# Side-chain replacements in a minibinder against a Rhodanobacter TIGR03067 protein

A surface that mixes exposed hydrophobic groups with charged ones poses a chemical problem: a binder must cover the former while compensating the latter for any water it displaces. The site on the TIGR03067 domain-containing protein from Rhodanobacter is such a surface, formed by strands and their adjoining loops.

Target sequence: MPHTHDTFAADASARDLAALQGTWEQVDFEENGVANPPDIHGAPGAITVIRGQHFEVRTIEGGLLLEGSFEIDASATPKAITWTDSMGSDAGKPLPAIYTLDGDRFVFIASDEGMPRPQVFRTTQGQTMRSFVRK

Starting 78-residue minibinder: MSKRERLEELLEEAERALERVEERGLSNASARRGFFVAYNMTRLMVEEGLSDEDIVIEYAERALAFFERLVEAEEAAQ

Here is the predicted structure of the unmutated complex.
């Protein structure tokens, strides 16, 4: 029996939002089809804290590097997340992305503002992908 | 060169890279965000000492090297 899309979407998004809460460490990065070297992963010395629909990227000592908000739709295929920074030259610009969230692993790939949302987890021109593990 | 002098050098390089990202209109949101994060980490280390010097130097050097690879790839695609 099919469920109503809105009810299923709300349940799935609520579950993923709850699972996203906490502290994450970036462990991998790919941009324009170019991956970081294998022995250097993510943004060393930085952590990402998710609280509600708010994120902060900070040094381990607590220095703020970046912050903003996000919205998810876990009923989309692929699951959708849209990032909006509150600081920097791109503040206020929604960045369309997709994500996977599997226990202690979170991956997203984003396009620039106004570009099509990504459909696969492999970057092309104008896209970035970041991988995180829960701390 | 001291680690302090190296950090100040890297901060100048990061400032130039950030300006170049903005001027060239790189469409990659993560490039702009990535350089902004690296710039802030370097700046906070230089101005306030809010991180580990060795970590910040490594990250800034890596971010700048990655930026140069992106620019080279974009120019080769023309």
């Amino acid at each position: 029996m099919p469920h109503t899309h809105d009810t299923f979407a709300a349940d799935a998004s609520a579950r993923d939002l709850a699972a996203l809460q906490g502290t994450w460490e970036q462990v991998d990065f790919e941009e324009n089809g170019v991956a970081n070297p294998p022995d250097i992963h993510g943004a060393p010395g930085a952590i990402t804290v998710i609280r509600g629909q708010h994120f902060e990227v900070r040094t381990i000592e607590g220095g703020l590097l970046l912050e903003g908000s996000f919205e998810i739709d876990a009923s989309a295929t692929p699951k959708a997340i849209t990032w909006t920074d509150s600081m920097g030259s791109d503040a206020g610009k929604p960045l369309p992305a997709i994500y996977t969230l599997d226990g202690d692993r979170f991956v997203f790939i984003a396009s620039d503002e106004g570009m099509p949302r990504p459909q696969v987890f492999r970057t092309t021109q104008g896209q970035t992908m970041r991988s995180f593990v829960r701390k | 060169m001291s680690k302090r002098e190296r950090l100040e050098e890297l901060l100048e390089e990061a400032e130039r890279a950030l300006e170049r990202v903005e001027e060239r209109g790189l469409s990659n949101a993560s490039a702009r965000r990535g350089f902004f994060v690296a710039y802030n980490m370097t700046r906070l280390m230089v101005e306030e000492g809010l991180s580990d010097e060795d970590i910040v130097i490594e990250y800034a050097e890596r971010a700048l090297a990655f930026f140069e690879r992106l620019v080279e790839a974009e120019e080769a695609a023309q």

All structures and outcomes here come from computation, and none is measured experimentally. Each mutant is made from the incumbent, the best design so far, and its replacements carry forward only if it becomes the new incumbent.

## 1. S27M

The replacement S27M roughly matches the incumbent in predicted binding. Binder loop residue S27 only grazes target D112, and methionine finds no lasting partner, so the longer side chain appears to add little. The starting design stays.

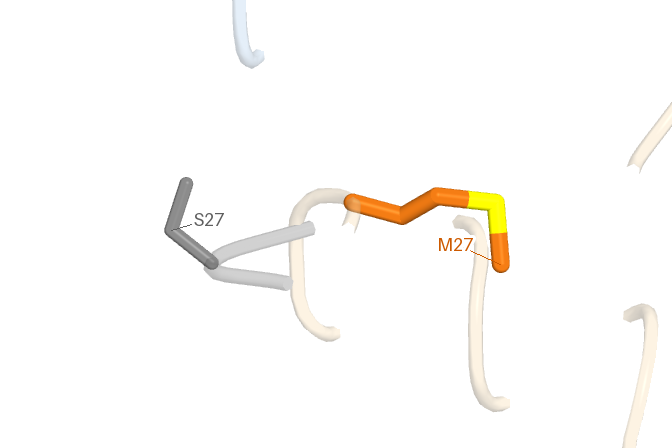
S27M, with the old binder overlaid on the new pose, the old side chain gray and the new orange; target residues, blue in close-ups, are too distant to appear. Here and below, any dashes link polar atoms that lie close in one sampled model; some don't hold up in repeat predictions, and the text doesn't count them.

## 2. R33H/L44W/R62H

The takeaway for R33H/L44W/R62H is that predicted binding deteriorates sharply. In binder helix 2, H33 still meets target L66 but lacks arginine's salt bridge to target D85. Binder W44 spreads from target G63 onto T59 and E61, while position 62 in helix 3 trades target H41 for D39. The lost salt bridge is a plausible cause, though no replacement is isolated.

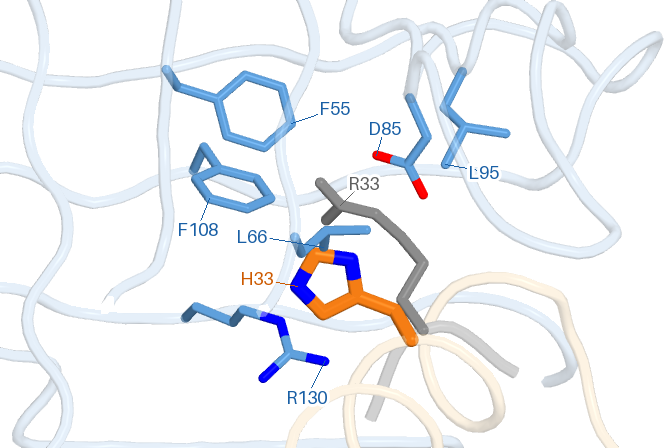
R33H among target L66, D85, L95 and R130.

## 3. L50D/D52S/R62M

Against the target, L50D/D52S/R62M is a predicted regression from the incumbent. Binder loop position 50 loses its faint contact with target T59 and E61, and position 52 has no stable partner in either form. Binder R62 rests on target H41, whereas M62 only brushes target D39. Several small losses may add up.

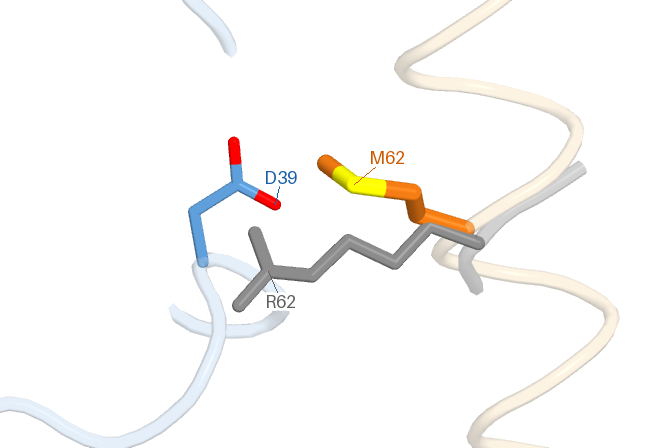
R62M near target D39, with the old binder overlaid on the new pose.

## 4. A29S

A29S appears to have little effect on modelled binding. At the start of binder helix 2, alanine lies against target L95 and D112. Serine adds hydrogen bonds to D112 but leaves L95, and binder S30 loses its packing with target T128 and a hydrogen bond to target R130. The gains and losses may cancel.

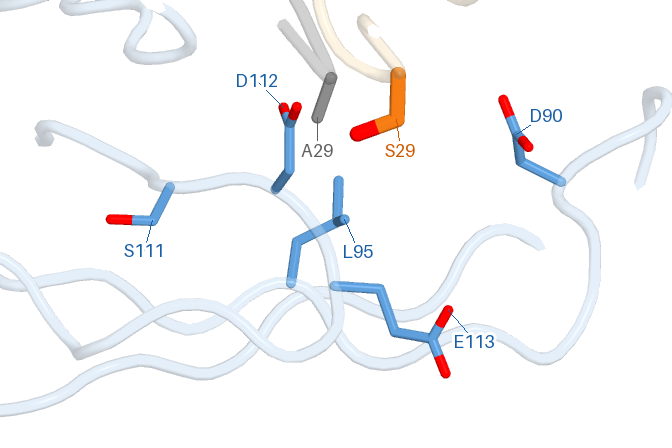
A29S beside target L95 and D112.

## 5. A29R

What A29R does to predicted binding, relative to the incumbent, is improve it. Arginine keeps alanine's contact with target L95, extends to target D90 and K93, and hydrogen-bonds to the K93 backbone, while its own backbone bonds to target D112. Its reach and positive charge probably suit this acidic patch, outweighing the hydrogen bonds lost between binder S30 and target R130. A29R carries forward.

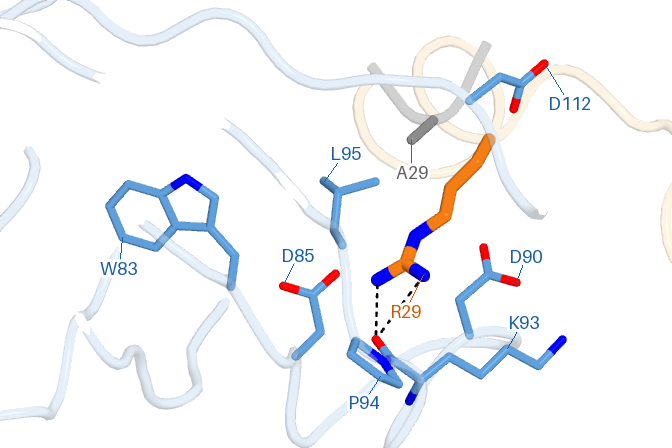
A29R among target D85, D90, K93, L95 and D112.

## 6. R32K

In computed standing, R32K is about level with the incumbent. Binder R32, in helix 2, forms salt bridges with target D90 and E113, and lysine retains the one to D90. A cation that reaches D90 may be sufficient here. The incumbent keeps R32.

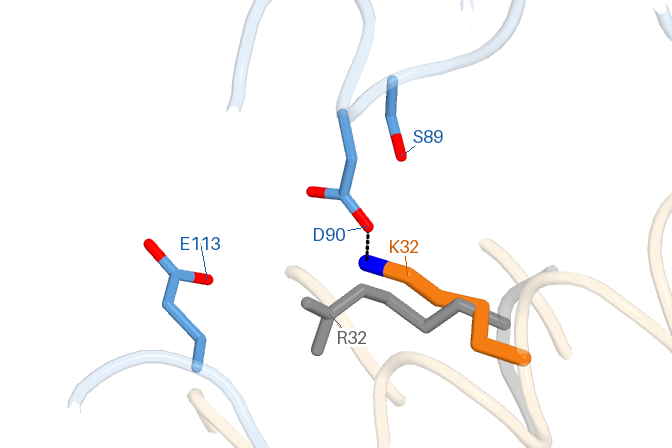
R32K with target S89, D90 and E113.

## 7. N28S/S51G/A63K

For N28S/S51G/A63K, the finding is that predicted binding improves. In binder helix 3, A63 has no stable partner, but K63 forms a salt bridge with target D39. In the binder loops, S28 settles against target G126, where N28 only skims target E31, N32 and D112, and position 51 stays marginally in touch with target E61. The new charge pair is an attractive explanation, but its share is unresolved. All three replacements carry forward.

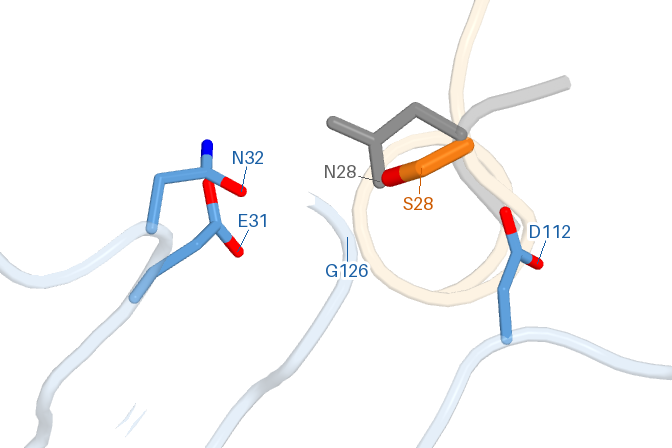
N28S among target E31, N32, D112 and G126.

## 8. R24L/N40S/M41F

R24L/N40S/M41F marks a large predicted regression from the incumbent. Binder position 24, in helix 1, stays off the target. In helix 2, S40 preserves asparagine's hydrogen bond to the target L65 backbone, and F41 keeps methionine's contacts with target A43, P44 and L65 while adding T59. These contacts do not explain the decline, although a rigid ring may fit less well than flexible methionine.

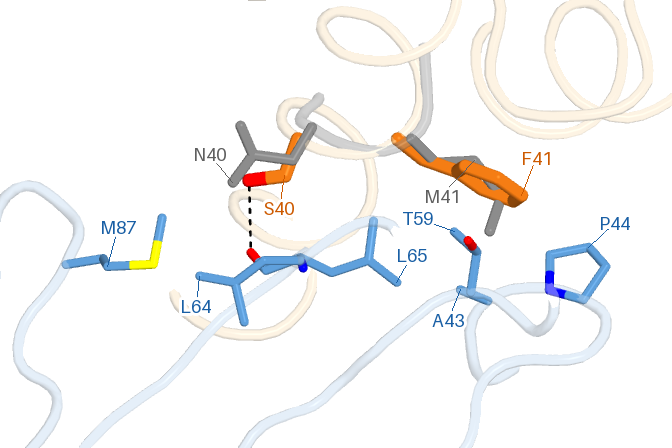
M41F and N40S against target A43, P44, T59 and L65.

## 9. S30N/F36M/L44F

S30N/F36M/L44F appears to impair modelled binding severely. Along binder helix 2, N30 gains hydrogen bonds to the backbones of target S111 and G126, and F44 extends from target G63 to L64 and L65. Binder M36 keeps target M87 and G88 but loses the ring's contact with target L66. Lost aromatic packing or excess bulk at binder position 44 could be responsible.

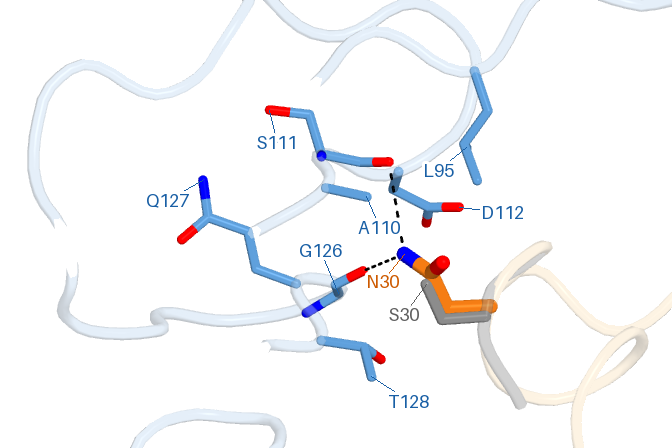
S30N near target S111, G126 and T128.

## 10. R32Q/Y59F/R62L

The effect of R32Q/Y59F/R62L on predicted binding is to reduce it greatly. Neutral residues at binder positions 32 and 62 give up the incumbent's salt bridges to target D90 and D39, respectively. In binder helix 3, the ring at 59 shifts from target A43 and P44 to I40 and H41. Removing two cations that face carboxylates probably contributes, and the displaced ring may too.

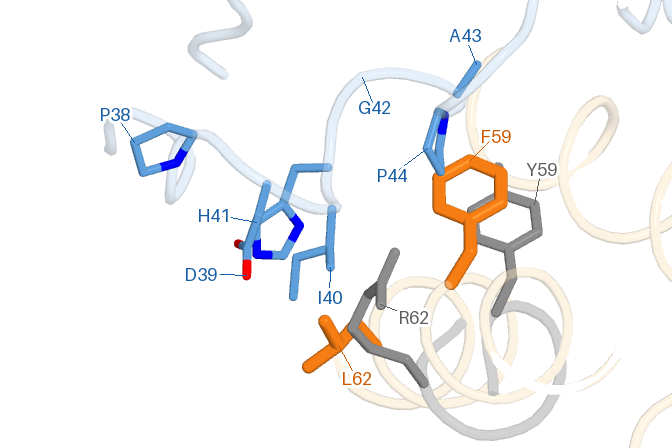
Y59F and R62L along the target stretch from P38 to P44.

## 11. R29P/F36Y/L50F

The set R29P/F36Y/L50F is predicted to perform about as well as the incumbent. Binder P29 touches only target D112, giving up arginine's salt bridges to target D85, D90 and E113. Binder Y36 preserves the packing with target L66, M87 and G88, and F50 sits more firmly than leucine on target E61 and G63. Gains around that binder loop may offset the loss of arginine. The set is not adopted.

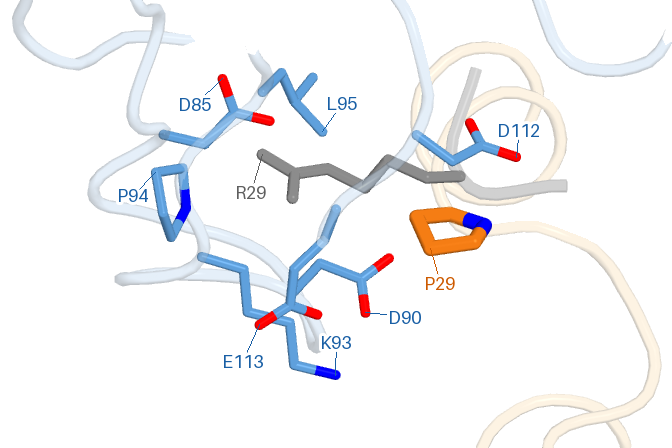
R29P among target D85, D90, D112 and E113.

## 12. R32Q/L44Y/K63E

The result for R32Q/L44Y/K63E is that computed binding deteriorates steeply. Binder Q32 and E63 lose the salt bridges to target D90 and D39, and the binder docks differently, with position 44 leaving target G63 for A14, R15 and A18. A less positive binder plausibly suits the acidic site poorly, though the bulky tyrosine may also matter.

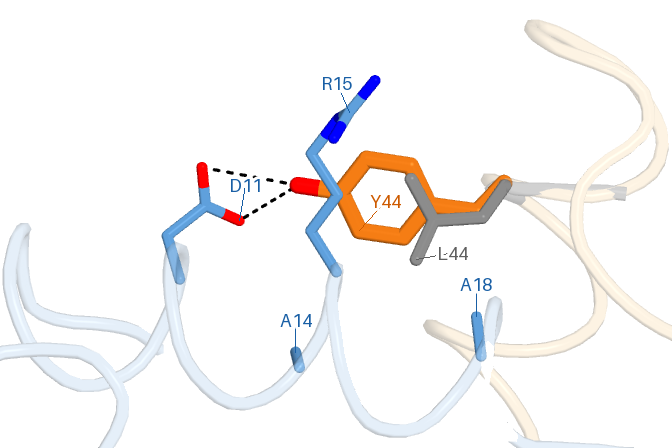
L44Y near target A14, R15 and A18, with the old binder overlaid on the new pose.

## 13. S28D/R29P/Y59F

S28D/R29P/Y59F is a step back from the incumbent in predicted binding. Binder D28 exchanges packing against target G126 for a hydrogen bond to target N32, and P29 again retains only target D112. Binder F59 leaves target A43 and P44, while binder R33 loses packing with target L66 and D85. Unlike in mutant 11, the accompanying replacements seem to offer no compensation for losing R29.

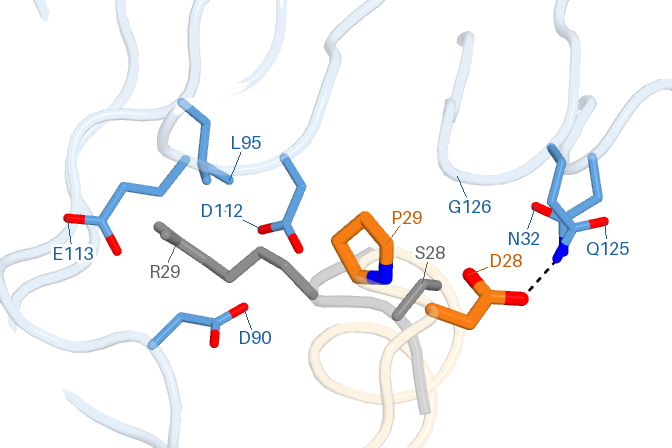
R29P and S28D with target N32, D90, D112 and G126.

## 14. S27L/A31I/N40S

S27L/A31I/N40S appears to strengthen modelled binding. In binder helix 2, I31 reaches target E31 and G126, where alanine has no lasting contact. Binder L27 stays off the target, and S40 keeps the hydrogen bond to the target L65 backbone. Binder S28 also gains a bond to the target G126 backbone, although binder R29 loses its salt bridge to target D90.

Isoleucine may fill unused space, but it is not tested alone. The presence of N40S here suggests that it is not the main liability in mutant 8. All three replacements carry forward.

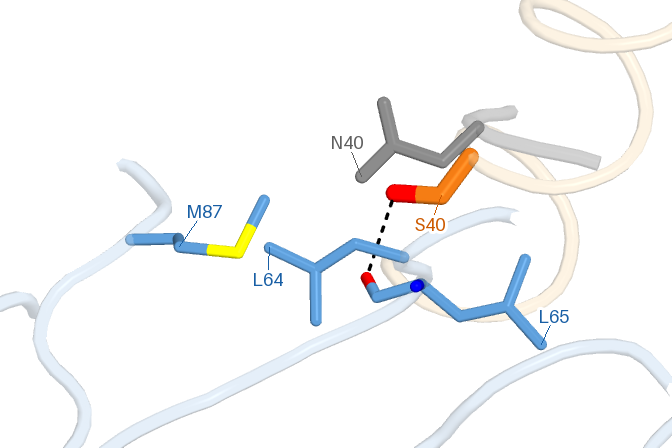
N40S beside target L64, L65 and M87.

## 15. R29E

What R29E does to predicted binding is weaken it drastically. Binder R29 pairs with target D85, lies along target D90 and L95, and bonds to the target K93 backbone. Glutamate holds none of these contacts, and the binder adopts another pose. Because neutral residues can be accommodated at this position, repulsion from the target's carboxylates is the likely cause.

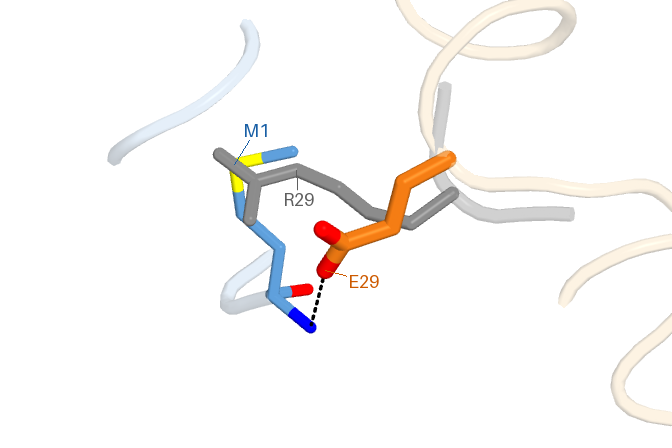
R29E near target M1, with the old binder overlaid on the new pose.

## 16. R33Y/S40M/M41Y

The set R33Y/S40M/M41Y is predicted to underperform the incumbent by a wide margin. Binder Y33 touches target L66 and R130 but forfeits the salt bridge to target D85. Binder M40 adds contact with target M87 but cannot donate a side-chain hydrogen bond to the target L65 backbone. Binder Y41 adds target T59, while binder S28 loses its hold on target D112 and G126. The added packing apparently fails to repay the lost polar interactions.

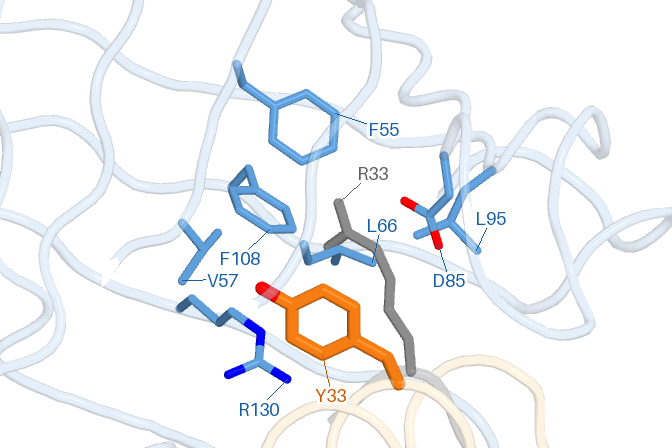
R33Y among target L66, D85, L95 and R130.

## The final design and what the target favors

The best design is mutant 14, which carries S27L/N28S/A29R/A31I/N40S/S51G/A63K relative to the start. Its predicted binding is far better than that of the starting design, and its interface is modelled with confidence.

Final sequence: MSKRERLEELLEEAERALERVEERGLLSRSIRRGFFVAYSMTRLMVEEGLGDEDIVIEYAERKLAFFERLVEAEEAAQ

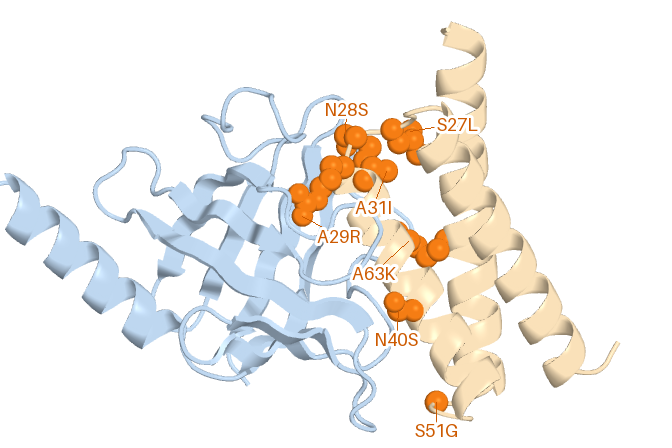
The final complex, with the target pale blue, the binder pale orange and side chains that differ from the start as orange spheres.

The predictions favor a binder that offers cations to the target's carboxylates. The clearest case is arginine at binder position 29, beside target D85 and D90. Arginine or lysine serves at binder position 32, opposite target D90. Evidence from combined replacements also supports binder R33 against target D85 and binder K63 against target D39.

Between these charges, the favored design packs an aromatic ring at binder position 36 on target L66 and M87, and binder M41 and Y59 on target A43 and P44. A compact donor, serine or asparagine, at binder position 40 meets the target L65 backbone, while binder S28 and I31 fit against target G126.

The predictions disfavor glutamate at binder position 29 most directly. Neutral residues at binder positions 32 or 33, aromatics at 41 or 44, phenylalanine at 59 and glutamate at 63 are also best avoided, although each is seen only alongside other replacements.